Mutating an antibody Fv against LptC

The target is the LPS export ABC transporter periplasmic protein LptC from Microbulbifer sp. GL-2.

Target sequence: MLFYQDDQQKWRTESRQGAAYNRGERIVLSGDVEIDELPSPGGIKLQTPSITILPDKEFAETDRVVTISSGPNQTKGKGMRVYLDKDRVEILSDVKSNYDPD

Starting Fv, numbered sequentially along each chain: VH: EVQLVESGGGLVQPGGSLRLSCVASGLNFSELTMSWVRQAPGKGLEWVSAINNDGSKTYYSDSVKGRFTISRDSSMNTLYLQMDSLRVEDTAVYFCARVIPVISRGRPPRPGYLDYWGQGTLVTVSS VL: QSVVTQPPSVSAAPGQKVTISCSGGSFGSKYSDVSWYQQLPGTAPKLLIYDDNRRPSGIPDRFSGSKSGTSATLDITGLQTGDEADYYCGTFDSSLNAFVFGGGTKLTVL

Modelled complex:
């Protein structure tokens, strides 16, 4: 799936599965989700088991574990918000103590 | 429910030392980025320090650099601020806060904004 | 040396709108973001706005933020006496490698 800003391709998504709800207002990607900021060399790369995307709001979020690569930097956490229109990623680092089995 | 509770404030003479603690509950502390912010009586907020989730990155304001040390103990769900060489100007209420880190293209994580705050602990530096 | 500037006070009547300004040289960077904090008398600060214009859950939509150039604003509409507080903007300043607050603005509801 490709996301654009000002008619330029900005983000690419890949996953094993996807589901669209409310006429595509909400998209859930699952199964080895990868989201790449373009152009790929040097862009942000996000990896998570599942993420929800709100295309009209240019926004995505997950409460699952995440790995975020940005140039030579790699950060791991749990919980993430992605602002596709601002090329910005927030890490919530909020973990449930009971080791969620999903 | 998230709670941040500061302790360890008190009266200390100039040149003295004090260690502040902040205990987190309702959050997995080992995965949080945390910060200290202070407010002198009748004054505004001044950011003091921050530490990332595994303690590998620390940040200090110039006003405390070299005198204060931020640290964490994940087994105790506790954030610390060791304050050495205290000055009268360090008199303030000290708040701990959770920080949401932000990542932008090609850059390491940085402190973004502070979404949960404790109620603070008063430090008075006076002879 | 980065400076984040706010007016020291603003006032308006109940039901009116007020705008609190915040300026900083670093705000023009595409990698900067501004947050706003409310501190009611005798209490800890509370996050009102993050990422320039987003509201956390539980903050009513009469609070709104914006940023343009080196300036950010917090708008409060439908003013209530309970909105009397100090308001702070904040941002991370990469040149200082530090988070920076504005000096704060006291809102009086007359």
């Amino acid at each position: 799936m490709l996301f654009y800003q000002d008619d330029q391709q900005k983000w690419r998504t890949e996953s094993r599965q996807g589901a669209a709800y409310n006429r595509g207002e909400r998209i859930v990607l699952s199964g080895d989700v990868e989201i790449d900021e373009l152009p790929s060399p040097g862009g942000i790369k996000l990896q998570t088991p599942s993420i929800t995307i709100l295309p009209d709001k240019e926004f995505a979020e997950t409460d699952r574990v995440v790995t975020i690569s940005s140039g030579p930097n790699q950060t791991k956490g749990k919980g993430m918000r992605v602002y596709l229109d601002k090329d910005r990623v927030e890490i919530l680092s909020d973990v449930k103590s009971n080791y969620d089995p999903d | 429910e998230v709670q941040l509770v500061e302790s360890g404030g008190g009266l200390v003479q100039p040149g003295g030392s004090l260690r502040l603690s902040c205990v987190a509950s309702g959050l997995n502390f080992s995965e949080l980025t945390m910060s200290w912010v202070r407010q002198a009586p009748g004054k505004g907020l001044e950011w003091v320090s921050a530490i990332n989730n595994d303690g590998s990155k620390t940040y200090y304001s110039d006003s405390v650099k070299g005198r204060f040390t931020i640290s964490r103990d994940s087994s105790m769900n506790t954030l610390y601020l060791q304050m050495d060489s205290l000055r009268v100007e360090d008199t303030a209420v000290y708040f701990c806060a959770r920080v949401i880190p932000v990542i932008s293209r090609g850059r390491p994580p940085r402190p973004g904004y502070l979404d949960y705050w404790g109620q603070g602990t008063l430090v008075t530096v006076s002879s | 040396q980065s400076v984040v500037t706010q007016p020291p006070s603003v006032s308006a009547a109940p039901g009116q709108k007020v705008t609190i300004s915040c300026s900083g040289g670093s705000f023009g960077s595409k990698y900067s973001d501004v947050s706003w904090y409310q501190q009611l008398p005798g209490t800890a600060p509370k996050l009102l706005i993050y990422d320039d214009n987003r509201r956390p859950s539980g903050i009513p939509d009469r609070f709104s933020g914006s940023k343009s150039g080196t300036s950010a604003t917090l708008d409060i509409t439908g003013l209530q006496t309970g909105d009397e507080a100090d308001y702070y903007c904040g941002t991370f300043d990469s040149s200082l490698n530090a988070f920076v607050f504005g000096g704060g603005t006291k809102l009086t509801v007359l």

All structures here are computer models, and every effect on binding is predicted from them rather than measured.

1. What happens when heavy-chain Ser30, in CDR-H1, is mutated to Asp? The design ranks about level with the start, which remains the incumbent. Ser30 has no stable contact with the target, and Asp30 only grazes target Asp94. Heavy-chain Asn53 gains a hydrogen bond to that residue's backbone, to no evident benefit.

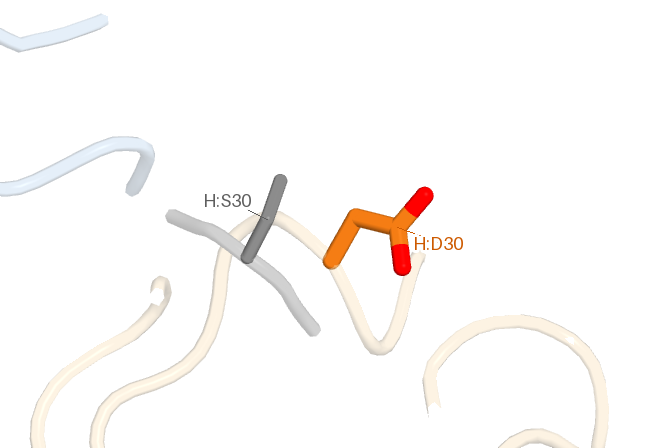
Heavy-chain Ser30 to Asp, with the old side chain gray and the new one orange; target residues, blue in close-ups, are here too distant to be drawn. These views use one predicted model apiece and draw its polar contacts as dashes; the text goes by what most predictions agree on, which may be fewer bonds.

2. How does light-chain Asp52 to Leu, in CDR-L2, fare? Predicted affinity is essentially unchanged, and the incumbent stays. Leucine gives up a salt bridge to target Lys86, while heavy-chain Ser104 and Arg105 gain hydrogen bonds to target Asp87. Either the bridge contributes little or the new bonds offset its loss.

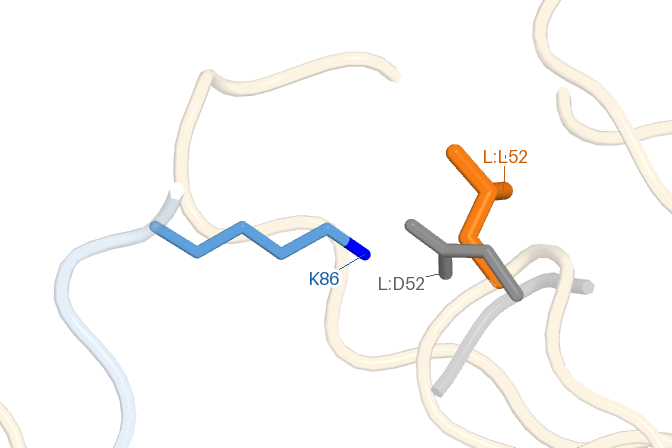
Light-chain Asp52 to Leu, with target Lys86.

3. Does light-chain Arg54 to Lys, also in CDR-L2, change the ranking? Hardly, so Arg54 is retained. Both side chains rest against target Tyr83, and the lysine places its positive charge near target Lys86. Heavy-chain Arg107 and Pro109 lose their respective contacts with target Ser70 and Thr75, at no clear cost.

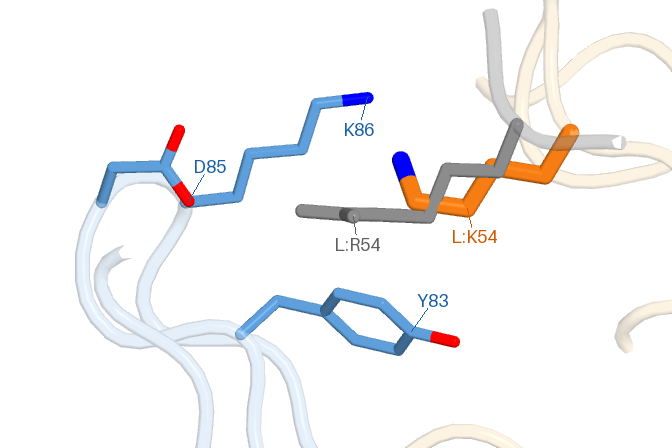
Light-chain Arg54 to Lys, with target Tyr83, Asp85 and Lys86.

4. What follows from heavy-chain Ile103 to Glu, in CDR-H3? The variant ranks far lower and is dropped. Ile103 nestles against target Ile68, Thr75 and Ile91 while its backbone hydrogen-bonds to that of target Val89. With glutamate, the complex cannot be modelled reliably. A likely reason is the cost of stripping water from a carboxylate to place it on a largely nonpolar patch.

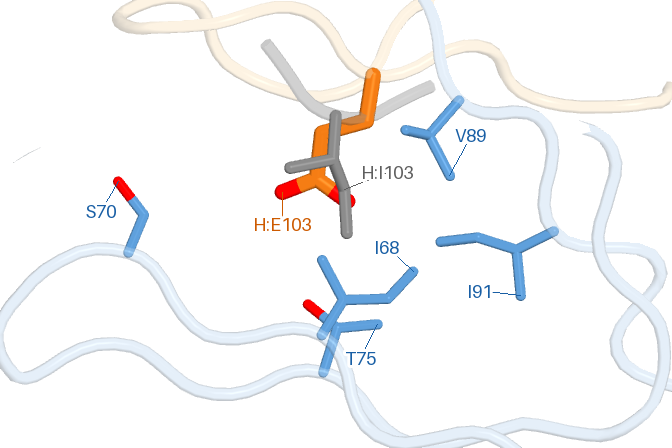
Heavy-chain Ile103 to Glu, with target Ile68, Ser70, Thr75, Val89 and Ile91.

5. What if CDR-H3 takes heavy-chain Ile100 to Glu, Arg105 to Glu and Arg107 to Asp together? Predicted affinity is far lower, and none is kept. In the incumbent, Ile100 lies against target Glu90, Arg105 forms a salt bridge with target Glu37, and the Arg107 backbone bonds to target Ser70. The variant has no dependable placement. Repulsion from the target's glutamates is plausible, but no single mutation can be blamed.

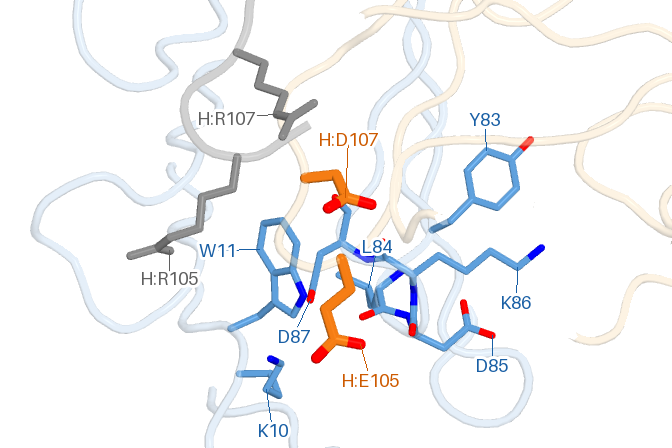
Heavy-chain Arg105 to Glu and Arg107 to Asp, laid onto the earlier design's pose, with target residues including Lys10, Trp11, Asp85, Lys86 and Asp87.

6. Where does another CDR-H3 combination land, heavy-chain Val102 to Met, Ile103 to Met and Pro108 to Trp? It ranks lower, leaving the incumbent in place. Val102 ordinarily touches target Arg88, Ile103 covers the patch around target Ile68, and Pro108 meets target Asn73. Longer or bulkier side chains may fit poorly despite being hydrophobic, though the variant's modelled position is too uncertain to show this.

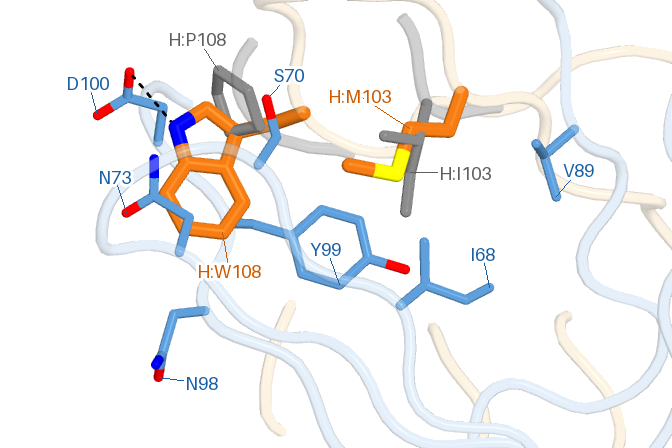
Heavy-chain Ile103 to Met and Pro108 to Trp, with target residues including Ile68, Ser70, Asn73 and Val89.

7. What is the joint effect of heavy-chain Glu31 to Phe in CDR-H1, heavy-chain Pro108 to Asp in CDR-H3 and light-chain Phe99 to Asp in CDR-L3? The design ranks far lower and is discarded. Beforehand, Glu31 touches target Ser93 and Pro108 touches target Asn73, while Phe99 has no consistent target partner. No trustworthy arrangement emerges afterward, so the contacts cannot identify the cause.

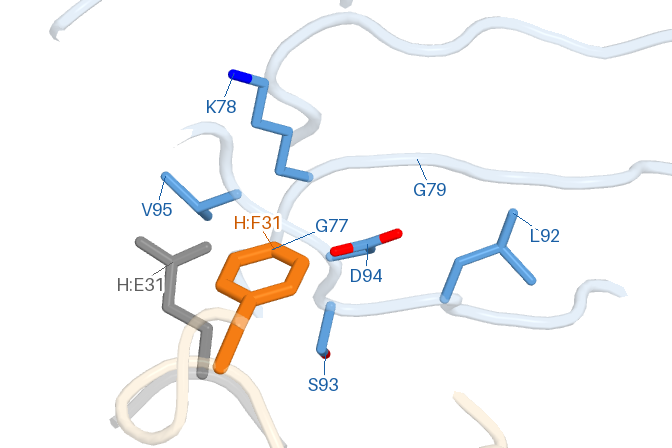
Heavy-chain Glu31 to Phe, laid onto the earlier design's pose, with target residues including Leu92, Ser93, Asp94 and Val95.

8. How does heavy-chain Pro108 to Gly do on its own? It ranks higher and becomes the incumbent. Proline sits against target Asn73, whereas glycine only brushes it, so added contact does not explain the gain. Glycine allows backbone angles that proline forbids, which may let CDR-H3 settle with less strain.

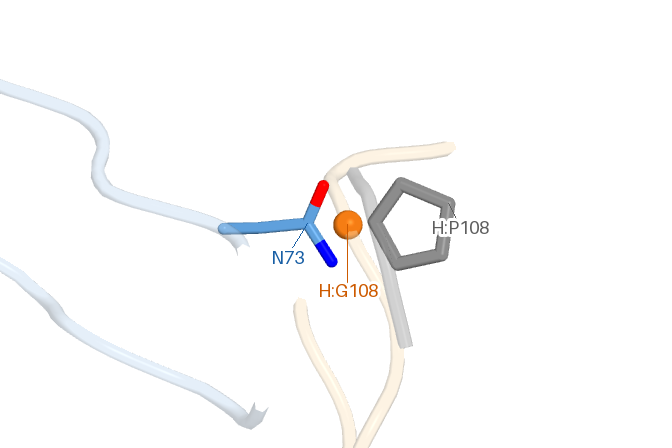
Heavy-chain Pro108 to Gly, with target Asn73.

9. With heavy-chain Gly108 in place, what does heavy-chain Ser30 to Asp do? Predicted affinity is lower, and serine stays. Again a residue with no lasting contact gives way to one that skims target Asp94, and heavy-chain Arg105 gains contact with target Pro39. The aspartates might repel, but the same mutation is neutral in round 1, so any penalty seems to depend on the surrounding design.

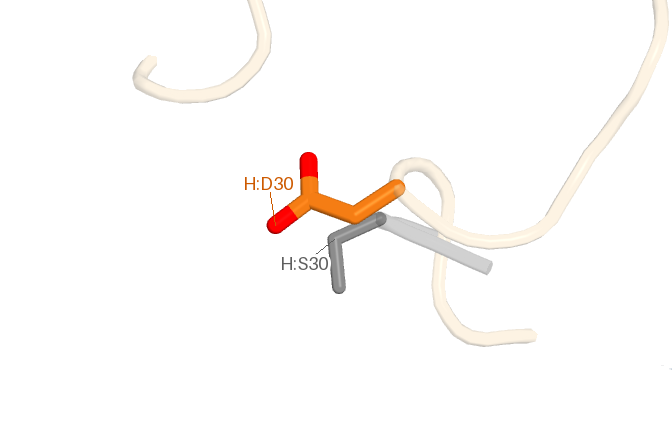
Heavy-chain Ser30 to Asp, with no target residue near enough to draw.

10. What comes of heavy-chain Leu32 to Trp, in CDR-H1? This variant ranks far lower and is set aside. Leu32 makes no persistent target contact, yet with tryptophan the binding geometry becomes uncertain. The large ring may crowd neighboring loops or the target, although the contacts themselves offer no explanation.

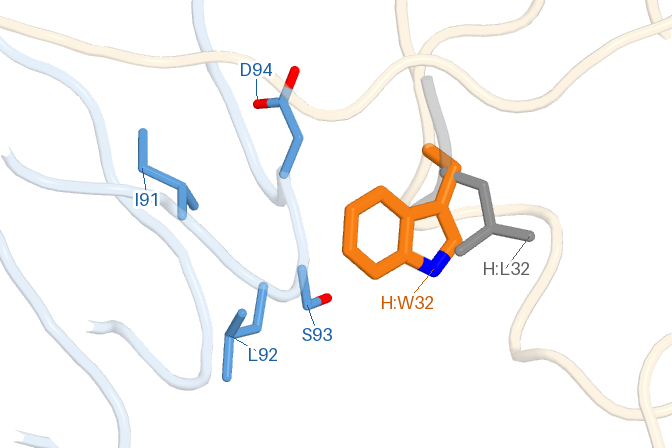
Heavy-chain Leu32 to Trp, with target Ile91, Leu92, Ser93 and Asp94.

11. How do heavy-chain Asn53 to Phe, in CDR-H2, and heavy-chain Ile100 to Glu and Ile103 to Val perform together? Predicted affinity is far lower, so the incumbent holds. There, Asn53 hydrogen-bonds to the backbone of target Asp94, Ile100 rests on target Glu90 and Leu92, and Ile103 occupies its nonpolar patch. The variant cannot be placed with confidence. A lost hydrogen bond, adjacent acids and reduced hydrophobic contact could each contribute.

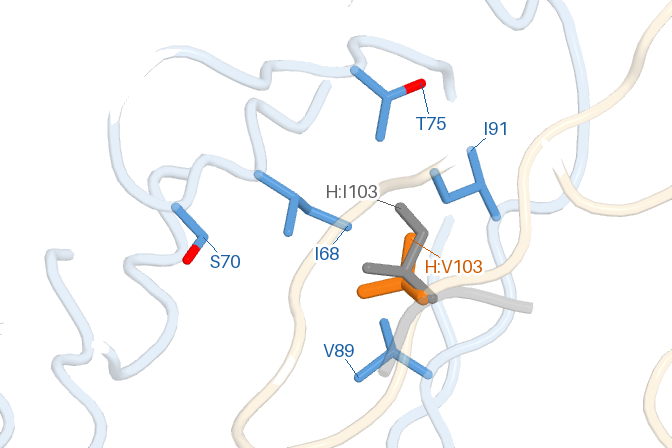
Heavy-chain Ile103 to Val, with target Ile68, Ser70, Thr75, Val89 and Ile91.

12. What does light-chain Arg54 to Tyr do? The ranking stays about the same, and the mutation is not adopted. Tyrosine preserves the contact with target Tyr83. Elsewhere, light-chain Asn53 gains a hydrogen bond to target Lys86, while target Arg88 loses contact with light-chain Asp33 and has the like-charged light-chain Lys67 nearby. These shifts may roughly cancel.

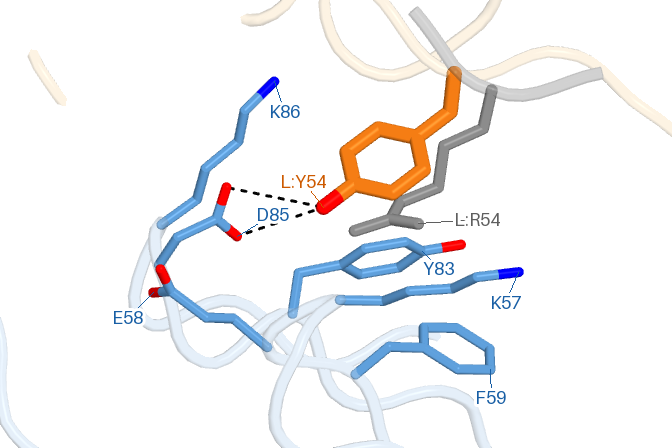
Light-chain Arg54 to Tyr, with target residues including Phe59, Tyr83, Asp85 and Lys86.

13. Where does heavy-chain Ser104 to Asn, in CDR-H3, leave the design? It ranks far higher and takes over as incumbent. The residue keeps its backbone hydrogen bond to target Ser70, and the longer amide side chain reaches the backbone of target Asp87, plausibly securing the loop on both sides. Light-chain Tyr50 also gains a hydrogen bond to target Tyr83. Target Arg88 gains contact with light-chain Asp51 and loses its bond to light-chain Ser32.

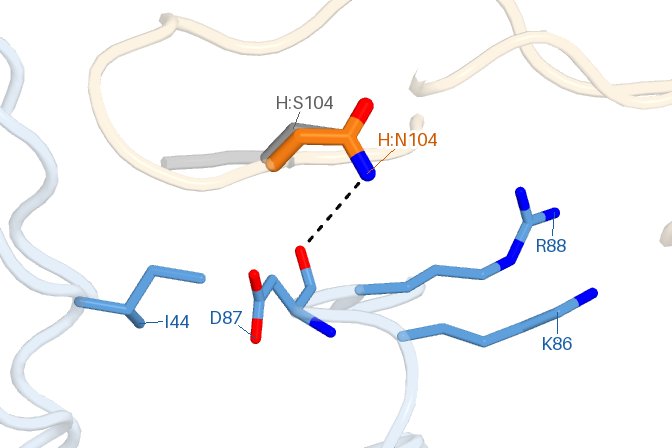
Heavy-chain Ser104 to Asn, with target Ile44, Lys86, Asp87 and Arg88.

14. How does light-chain Arg54 to Tyr behave alongside heavy-chain Asn104? Now predicted affinity is lower, and arginine remains. Tyrosine still meets target Tyr83 and removes a positive charge near target Lys86. However, Asn104 loses its bond to target Asp87, heavy-chain Pro101 loses side-chain contact with target Ile91, and heavy-chain Glu31 approaches the like-charged target Asp94. Such changes may outweigh a new salt bridge from light-chain Lys30 to target Asp87. The design in round 12 has no Asn104 bond to lose, which could explain the difference.

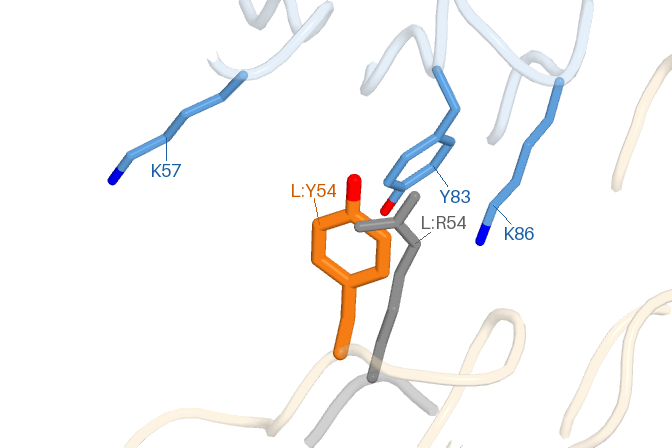
Light-chain Arg54 to Tyr, with target Lys57, Tyr83 and Lys86.

15. What results from combining heavy-chain Asn53 to Gly, Pro101 to Gln and Arg107 to Ile? The design ranks higher, and all three pass into the incumbent. In CDR-H3, Gln101 keeps proline's backbone bond and contact with target Ile91 and adds a hydrogen bond to target Asp94, while Ile107 preserves the backbone bond to target Ser70. Position 53 is marginal, grazing target Lys76 before and Asp94 after. Heavy-chain Arg105 gains contact with target Asp87, though some contacts lapse, including that of heavy-chain Ile103 with target Ile91. The glutamine's bond is an attractive explanation, but its contribution is not isolated.

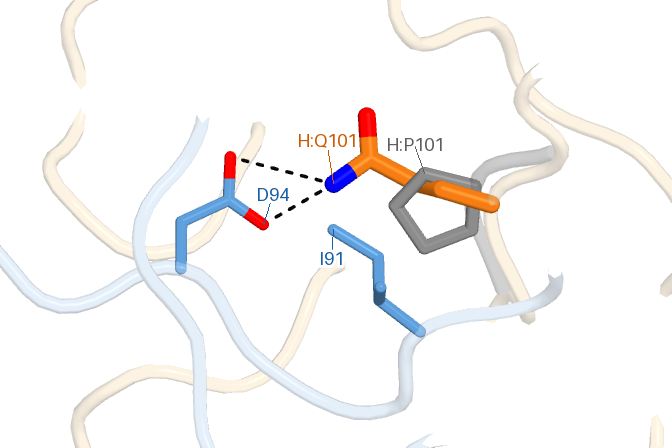
Heavy-chain Pro101 to Gln, with target Ile91 and Asp94.

16. What is the effect of heavy-chain Arg105 to Tyr, in CDR-H3? Predicted affinity is far lower, so arginine is kept. Tyrosine still lies against target Glu37, Gly42, Gly43 and Asp87. It loses the salt bridge to target Glu37, the hydrogen bonds to the backbone of target Pro39 and Pro41, and its own backbone bond to target Asp87. A new bond from heavy-chain Gly53 to target Asp94 does not compensate. This site appears to need charge and hydrogen-bond donors as well as bulk.

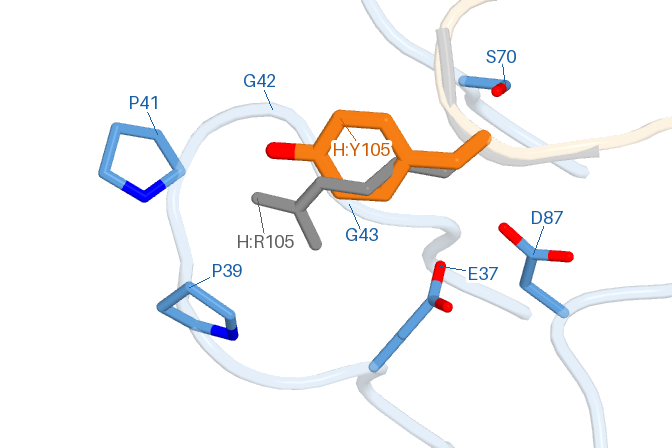
Heavy-chain Arg105 to Tyr, with target residues including Glu37, Pro39, Pro41, Gly42, Gly43 and Asp87.

The best design is the incumbent from round 15, which ranks far higher than the start and has a confidently modelled interface. It carries heavy-chain Asn53 to Gly, Pro101 to Gln, Ser104 to Asn, Arg107 to Ile and Pro108 to Gly, with the light chain unchanged.

Final Fv: VH: EVQLVESGGGLVQPGGSLRLSCVASGLNFSELTMSWVRQAPGKGLEWVSAINGDGSKTYYSDSVKGRFTISRDSSMNTLYLQMDSLRVEDTAVYFCARVIQVINRGIGPRPGYLDYWGQGTLVTVSS VL: QSVVTQPPSVSAAPGQKVTISCSGGSFGSKYSDVSWYQQLPGTAPKLLIYDDNRRPSGIPDRFSGSKSGTSATLDITGLQTGDEADYYCGTFDSSLNAFVFGGGTKLTVL

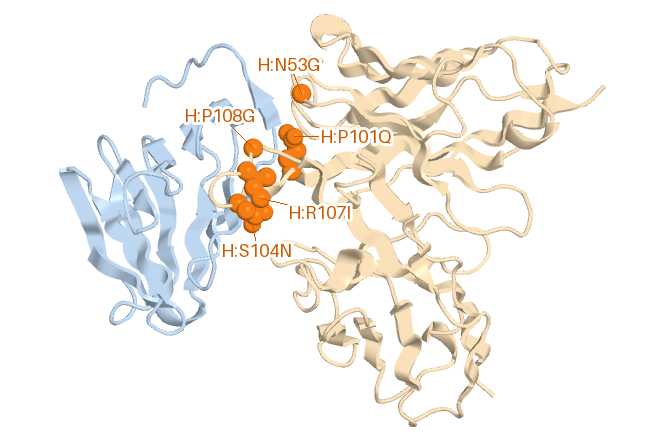
The whole final complex, with the target pale blue, the binder pale orange and side chains that differ from the start as orange spheres.

The predictions favor a binder whose CDR-H3 pairs with a target strand, joining the backbones of heavy-chain residues 101 and 103 to target Ile91 and Val89. Along that loop they favor isoleucine at 103 for the nonpolar patch at target Ile68, asparagine at 104 for the backbone of target Asp87, and arginine at 105 for target Glu37 and the adjoining loop. Glycine is preferred to proline at heavy-chain 108, perhaps for flexibility. Heavy-chain Gly53, Gln101 and Ile107 are supported only as a group.

Around this core, the favored model sets heavy-chain Ile100 and Tyr113 against target Glu90. Light-chain Asp33 and Asp51 supply acidic partners for the target's basic Lys86 and Arg88 region, and light-chain Tyr50 and Arg54 meet target Tyr83. The salt bridge from light-chain Asp52 appears dispensable.

The predictions most strongly disfavor glutamate at heavy-chain 103, tyrosine at 105 and tryptophan at 32, along with the tested combinations that put acids into CDR-H3. Aspartate at heavy-chain 30 and tyrosine at light-chain 54 are also best avoided, since each leaves predicted affinity about level in one background and lowers it in another.